Designing an antibody against a T9SS type A sorting domain

The target is a T9SS type A sorting domain-containing protein from Ignavibacteriota.

Target sequence: MKSQTNFSLEQNYPNPFNPVTKISFHIPNVGDALYASATLGIYNILGELVTTLINQNLSAGKYEIEFDASNLTSGIYYYRLLTNNFTQTRKMLLVK

Starting antibody Fv, with each chain numbered sequentially: VH: EVQLVESGGGLVQPGGSLRLSCAASGYTFSDYEINWVRQAPGKGLEWMGWILDDDSAAIYADSVKGRFTFSLDTSKSTAYLQMNSLRAEDTAVYYCARNDPPDSFDYWGQGTLVTVSS VL: DIQMTQSPSSLSASVGDRVTITCKASQNIYIFLAWYQQKPGKAPKALIYSASTLQSGVPYRFSGSGSGTDFTLTISSLQPEDFATYYCQQLYGMKYTFGQGTKVEIK

The two are predicted to dock like this:
Amino acid sequence: MKSQTNFSLEQNYPNPFNPVTKISFHIPNVGDALYASATLGIYNILGELVTTLINQNLSAGKYEIEFDASNLTSGIYYYRLLTNNFTQTRKMLLVK
Amino acid sequence: EVQLVESGGGLVQPGGSLRLSCAASGYTFSDYEINWVRQAPGKGLEWMGWILDDDSAAIYADSVKGRFTFSLDTSKSTAYLQMNSLRAEDTAVYYCARNDPPDSFDYWGQGTLVTVSS
Amino acid sequence: DIQMTQSPSSLSASVGDRVTITCKASQNIYIFLAWYQQKPGKAPKALIYSASTLQSGVPYRFSGSGSGTDFTLTISSLQPEDFATYYCQQLYGMKYTFGQGTKVEIK
Repeated sequence: MKSQTNFSLEQNYPNPFNPVTKISFHIPNVGDALYASATLGIYNILGELVTTLINQNLSAGKYEIEFDASNLTSGIYYYRLLTNNFTQTRKMLLVK
Repeated sequence: EVQLVESGGGLVQPGGSLRLSCAASGYTFSDYEINWVRQAPGKGLEWMGWILDDDSAAIYADSVKGRFTFSLDTSKSTAYLQMNSLRAEDTAVYYCARNDPPDSFDYWGQGTLVTVSS
Repeated sequence: DIQMTQSPSSLSASVGDRVTITCKASQNIYIFLAWYQQKPGKAPKALIYSASTLQSGVPYRFSGSGSGTDFTLTISSLQPEDFATYYCQQLYGMKYTFGQGTKVEIK
């Protein structure tokens, strides 16, 4: 099985948020690879992609991404970190 | 040993309701996604959706949105599928499957047959 | 939604044949594609994940390739136990759609 204990996706802060929040995650060293392919996407409550915050190869490390939801309506959104070895989804609440 | 066991299938009239259960064992239930997949007789696999957590944060396929509801009872390591307003086209074998994303649905139940007929 | 289209819908082959099944996604799914084998009356069995990585316990005659939108499952030398229906599935987004299936039959 391919779940890696050193990957992480943190709960956004602040949450609830208005309209800016920070999303943090960790990419570990993955075997001999220098980089991990990573996608961080924002989805609405129907599971439809709203925007992509990250879509690139990333070196091992900790990352913090600012998300500005000024153009979105209040409600629940999901954010999902997707790599070859790890996926995690969390929800966040936009309250304008 | 990882096991998933569906139950609750049977014969139901159109417009009726039925609740399916998926009992999981042999792993830490909260570490994996549980997905529902159905297969009509002689047809292919149709992904139906999955649930994120106990408070009904779920993703549904368009074909079942509004009529079907997913839920979890993590204390019992069990997923539920509530089906309402059933139609003949809902006749299928219903599977639950464990997802170890981003990999695959690595364990499946044996399936439970739902027949919707007058 | 991401649609997955398999080709062919069915094929007939003999033991020892090389079999190739293709799967096309309606949009870029990178490598997030799995392959499954299903025999009549049984649940599907995972064969390949991440486009090309063999699931544990799957014979090496199975291989997968591709990325983006075009993917291939190859059985290098078909065995009697390989006559089954094969499905691809995308796991890129939050909706995990299947292809329509490819039935591999004995000639």

All structures and binding effects here come from computer prediction, not from laboratory experiments.

1. Heavy-chain L52 rests on target Y78 and T89, heavy-chain D100 grazes target M1 to S3, and light-chain K95 grazes target L46. Does heavy-chain L52N+D100I with light-chain K95V enhance binding? Prediction: No, it reduces binding. N52 and I100 find no steady partner, the pose shifts, and light-chain F32 and Y92 leave target L82. Lost hydrophobic packing is a plausible cause.

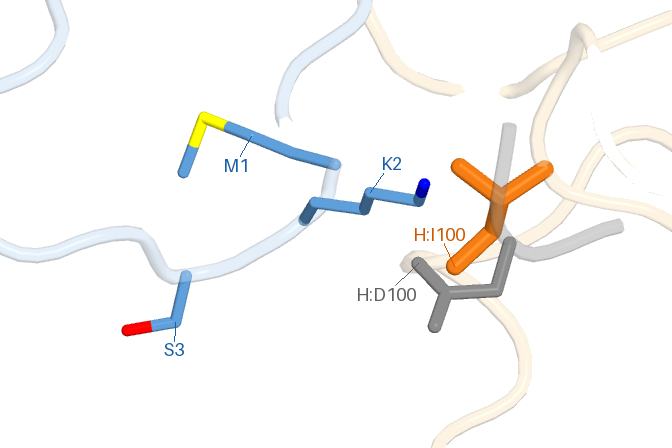
Heavy-chain D100I near target M1, K2 and S3, with the old side chain gray, the new one orange and the target blue. The close-ups each come from a single predicted structure, whose polar contacts are dashed; only those that persist from model to model count as bonds in the text.

2. Heavy-chain P102 lies against target L82, N84 and N85. Does P102T bind more strongly? Prediction: Yes, it appears to, and it becomes the parent. T102 only brushes N85, but heavy-chain P101 gains a backbone hydrogen bond with target T87, and light-chain S50 bonds to the target N84 backbone. Removing a rigid proline may let the loop settle, outweighing a lost salt bridge from heavy-chain E33 to target R80.

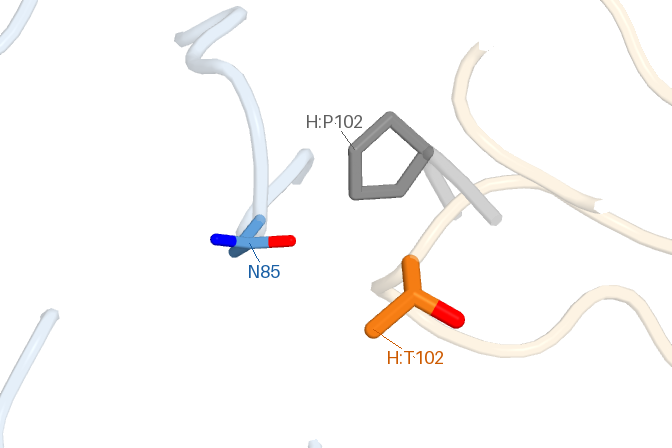
Heavy-chain P102T beside target N85, with the old binder laid onto the new pose.

3. Heavy-chain Y32 and D54 have no steady target contact, while light-chain S50 bonds to the target N84 backbone. True or false: heavy-chain Y32F+D54W with light-chain S50E binds less tightly than the parent. Prediction: True, far less tightly. No reliable pose emerges. Glutamate cannot donate a hydrogen bond as serine does, though the added tryptophan could equally be responsible.

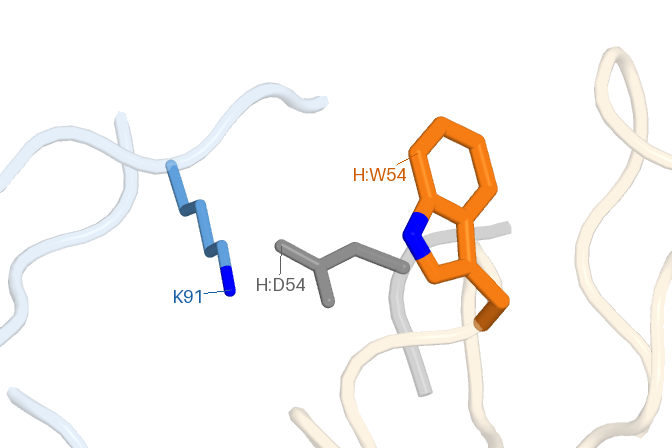
Heavy-chain D54W near target K91, laid onto the parent's pose.

4. Light-chain M94 nestles among target Y43, G47, Y78 and R80. Does M94L hold on as well as the parent? Prediction: No, it holds on less well. Leucine touches the same four residues, so the contacts do not explain the drop.

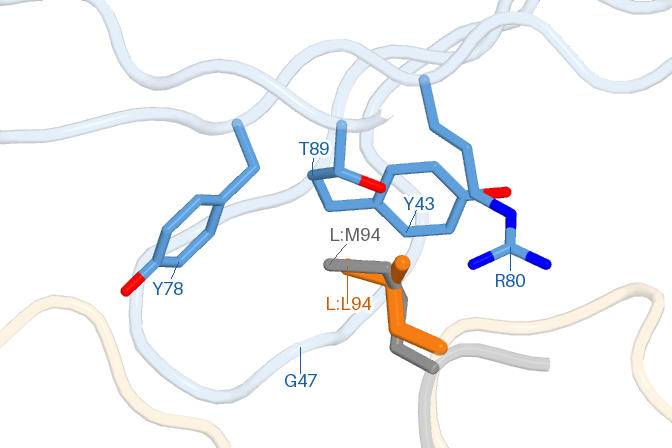
Light-chain M94L among target Y43, G47, Y78, R80 and T89.

5. Heavy-chain I59 sits against target Y78. True or false: I59Y changes binding very little. Prediction: False; binding deteriorates sharply. This lone substitution leaves no dependable pose, suggesting that the space beside Y78 suits a compact hydrophobic side chain but not a long aromatic one.

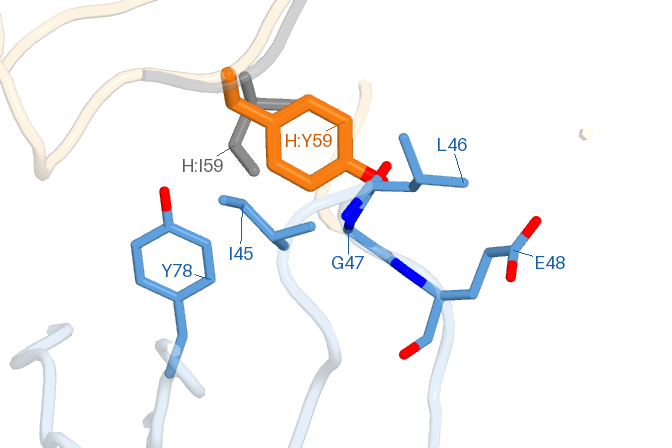
Heavy-chain I59Y near target I45 to E48 and Y78, laid onto the parent's pose.

6. Heavy-chain A58 and P101 and light-chain L91 use their backbones to bond to target Y78, T87 and R80, respectively. Does heavy-chain A58S+P101E with light-chain L91F enhance binding? Prediction: No, binding is essentially unaltered, and the parent stays. All three bonds survive, and E101 adds contacts with target Q4 and F86. Losses elsewhere, including the bond from light-chain Y96 to target R80, may offset the gains.

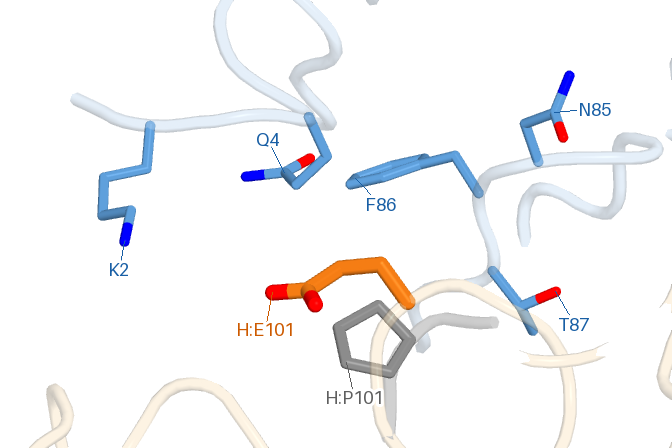
Heavy-chain P101E with target K2, Q4, N85, F86 and T87.

7. Heavy-chain L52 leans on target Y78, the heavy-chain A58 backbone bonds to that same tyrosine, and heavy-chain S56 has no steady partner. Does heavy-chain L52T+S56Y+A58W bind more strongly? Prediction: No, it appears to bind much more weakly. W58 keeps its bond and Y56 skims target K91, but T52 loses Y78. As in mutant 1, a polar residue at 52 probably covers the ring poorly, although the two new aromatics may also cost something.

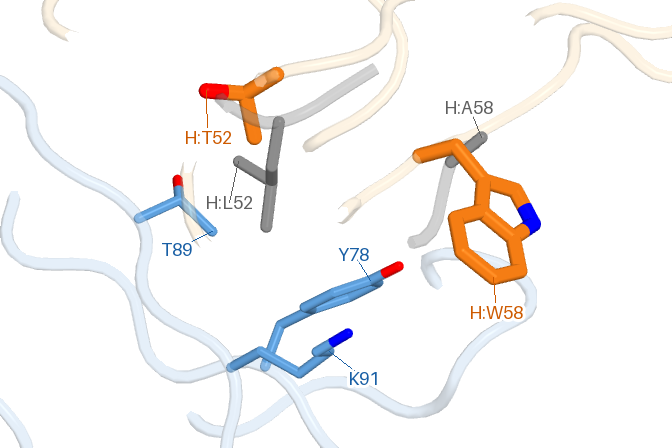
Heavy-chain A58W and L52T near target Y78, T89 and K91.

8. Heavy-chain P101 shares a backbone bond with target T87, heavy-chain F105 has no steady target contact, and light-chain M94 touches target Y43, G47, Y78 and R80. True or false: heavy-chain P101E+F105L with light-chain M94L binds less tightly. Prediction: False; it binds more tightly and becomes the parent. E101 keeps the bond and reaches target K2 and S3, while L94 lets go of Y78. Heavy-chain D31 bonds to the target M1 backbone, and heavy-chain E33 forms a salt bridge with K2. Engaging the target's N-terminus may explain the gain, but the credit belongs to the combination, especially since M94L alone is unfavorable.

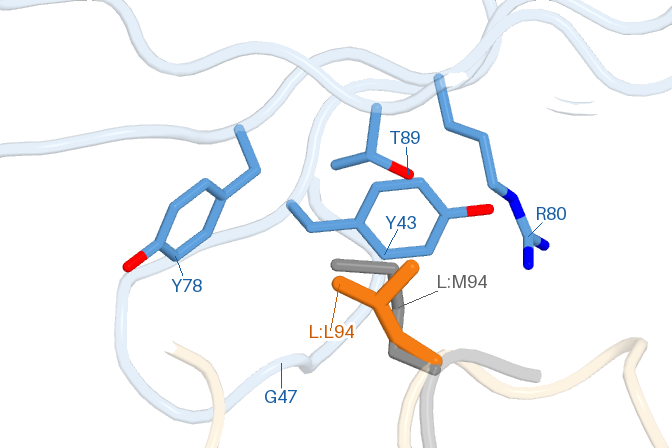
Light-chain M94L with target Y43, G47, Y78, R80 and T89.

9. Heavy-chain D31 holds target M1, heavy-chain T102 meets target N85, and light-chain I31 meets target N84. Does heavy-chain D31W+T102K with light-chain I31Y hold on as well as the parent? Prediction: No, it holds on far less well. The mutant has no trustworthy pose. All three side chains grow, so crowding is a reasonable guess.

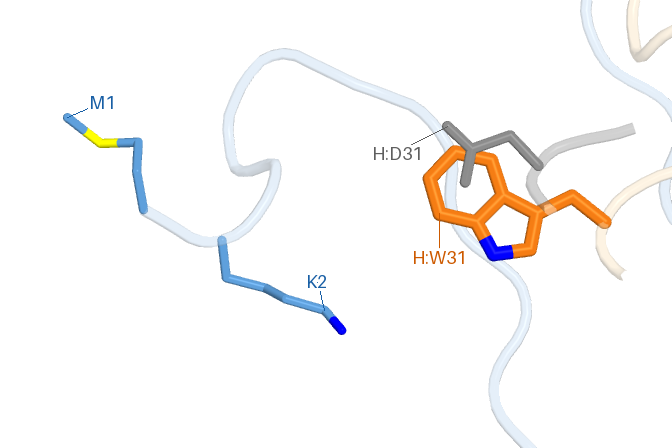
Heavy-chain D31W beside target M1 and K2.

10. Heavy-chain S104 and D106 and light-chain Y30 all lack steady target contacts. True or false: heavy-chain S104T+D106L with light-chain Y30N changes binding very little. Prediction: False; binding improves, making this the parent. The new residues also stay off the target. Heavy-chain L52 gains target R90, while heavy-chain E33 loses its salt bridge to target K2. These contacts explain little, and the effect may come indirectly through loop shape.

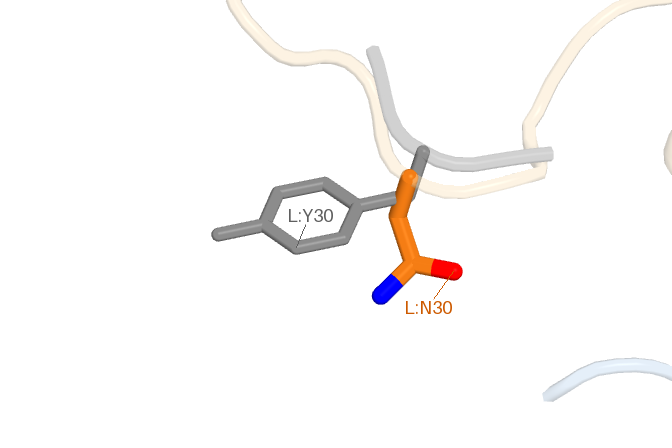
Light-chain Y30N, with no target residue close enough to be drawn.

11. Heavy-chain Y32 presses on target K2, light-chain I31 meets target N84, and light-chain Y96 skims target R80 and T87. Does heavy-chain Y32G with light-chain I31V+Y96K enhance binding? Prediction: No, it is about the same, so the parent stays. G32 loses K2, V31 only brushes N84, and K96 puts a positive charge near R80. Heavy-chain D31 trades target M1 for Q88 and a salt bridge with R90, which may compensate.

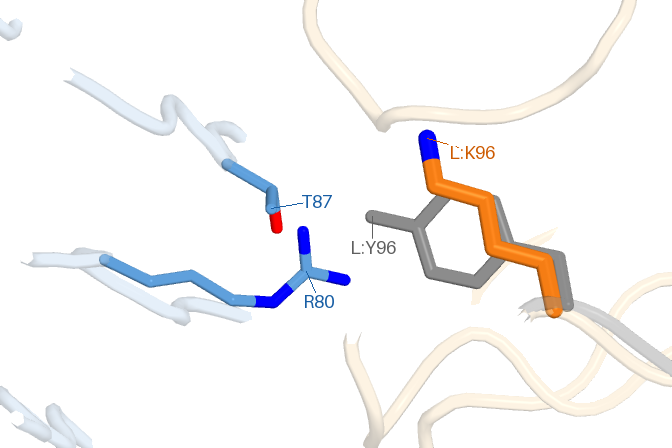
Light-chain Y96K near target R80 and T87.

12. Heavy-chain A57 touches target Y78 and K91, heavy-chain T102 touches target N85, and light-chain F32 covers target L82 and T83. Does heavy-chain A57T+T102G with light-chain F32M bind more strongly? Prediction: No, it appears far weaker. No convincing pose remains. Losing a flat ring over L82, loosening the loop with glycine or crowding Y78 could each contribute.

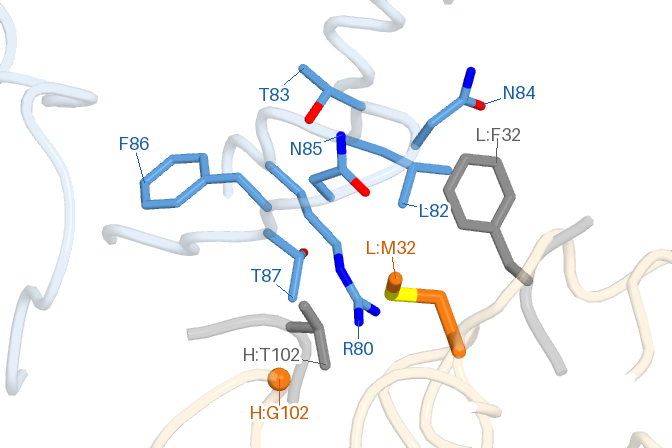
Light-chain F32M and heavy-chain T102G near target R80 and L82 to T87.

13. Light-chain L91 bonds to target R80 through its backbone. True or false: L91F binds less tightly than the parent. Prediction: True. The bond persists, and R80 even gains a salt bridge from heavy-chain D103, although heavy-chain L52 leaves target R90. The contacts give no clear reason for the decline, and the neutral result of mutant 6 suggests that context matters.

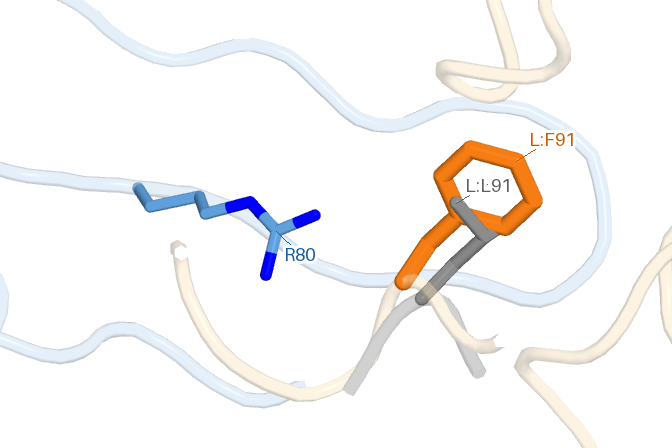
Light-chain L91F beside target R80.

14. Heavy-chain D54 has no steady partner, the heavy-chain A58 backbone bonds to target Y78, and heavy-chain D103 forms a salt bridge with target K2 and rests on T87. Does heavy-chain D54E+A58S+D103G hold on as well as the parent? Prediction: Yes, about as well, and the parent is kept. S58 retains the bond, but G103 gives up the salt bridge. New links from heavy-chain D31 to target Q88 and R90, and from heavy-chain E33 to target T89, may make up for it.

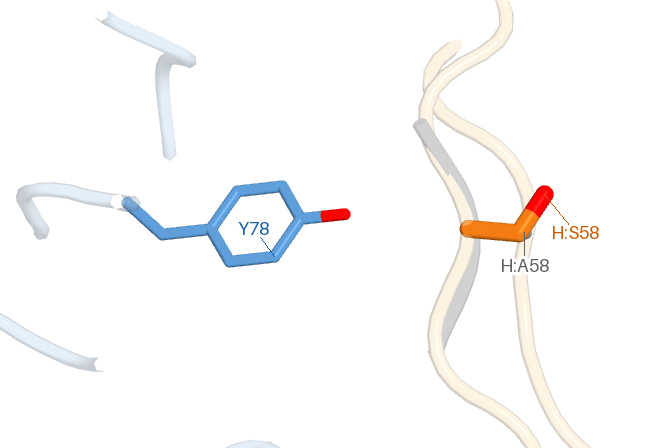
Heavy-chain A58S beside target Y78.

15. Heavy-chain D54 again has no steady partner, heavy-chain D103 engages target K2 and T87, and the light-chain L91 backbone bonds to target R80. True or false: heavy-chain D54E+D103E with light-chain L91I changes binding very little. Prediction: False; binding deteriorates. I91 keeps its bond, and E103 keeps T87 but loses K2. Since mutant 14 tolerates both D54E and the loss of that salt bridge, suspicion falls on the longer glutamate at 103 or the branched isoleucine at 91.

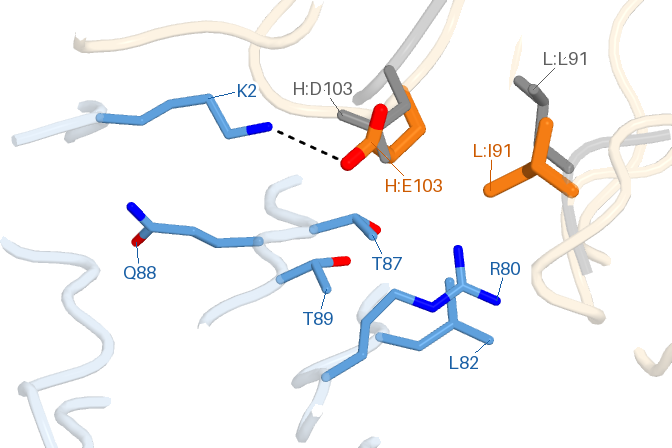
Heavy-chain D103E and light-chain L91I near target K2, R80, L82 and T87 to T89.

The best design is mutant 10, predicted to bind far better than the start and with a confidently modelled interface. It carries heavy-chain P101E+P102T+S104T+F105L+D106L and light-chain Y30N+M94L.

Final sequence: VH: EVQLVESGGGLVQPGGSLRLSCAASGYTFSDYEINWVRQAPGKGLEWMGWILDDDSAAIYADSVKGRFTFSLDTSKSTAYLQMNSLRAEDTAVYYCARNDETDTLLYWGQGTLVTVSS VL: DIQMTQSPSSLSASVGDRVTITCKASQNINIFLAWYQQKPGKAPKALIYSASTLQSGVPYRFSGSGSGTDFTLTISSLQPEDFATYYCQQLYGLKYTFGQGTKVEIK

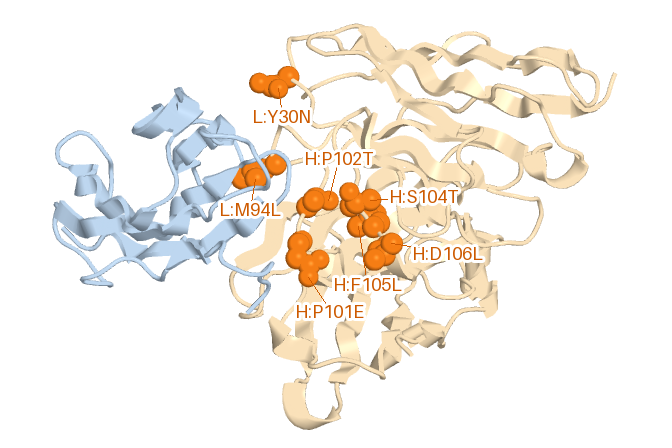
The final complex, with the target pale blue, the binder pale orange and the side chains that differ from the start as orange spheres.

The predictions favor compact nonpolar side chains around target Y78, supplied by heavy-chain L52, A57 and I59, and aromatic cover for target L82 from light-chain F32 and Y92. Backbone groups provide key hydrogen bonds: heavy-chain A58 to target Y78, heavy-chain E101 to target T87, and light-chain L91 and Y92 to target R80. Threonine is preferred over proline at heavy-chain 102, beside target N85. Acidic heavy-chain D31 and D103 suit the target's M1 and K2, though those contacts appear replaceable.

The predictions argue most directly against tyrosine at heavy-chain 59 and, as lone substitutions, phenylalanine at light-chain 91 and leucine at light-chain 94, although the last is retained in combination. Less certainly, they discourage polar residues at heavy-chain 52 and several bulky additions at once.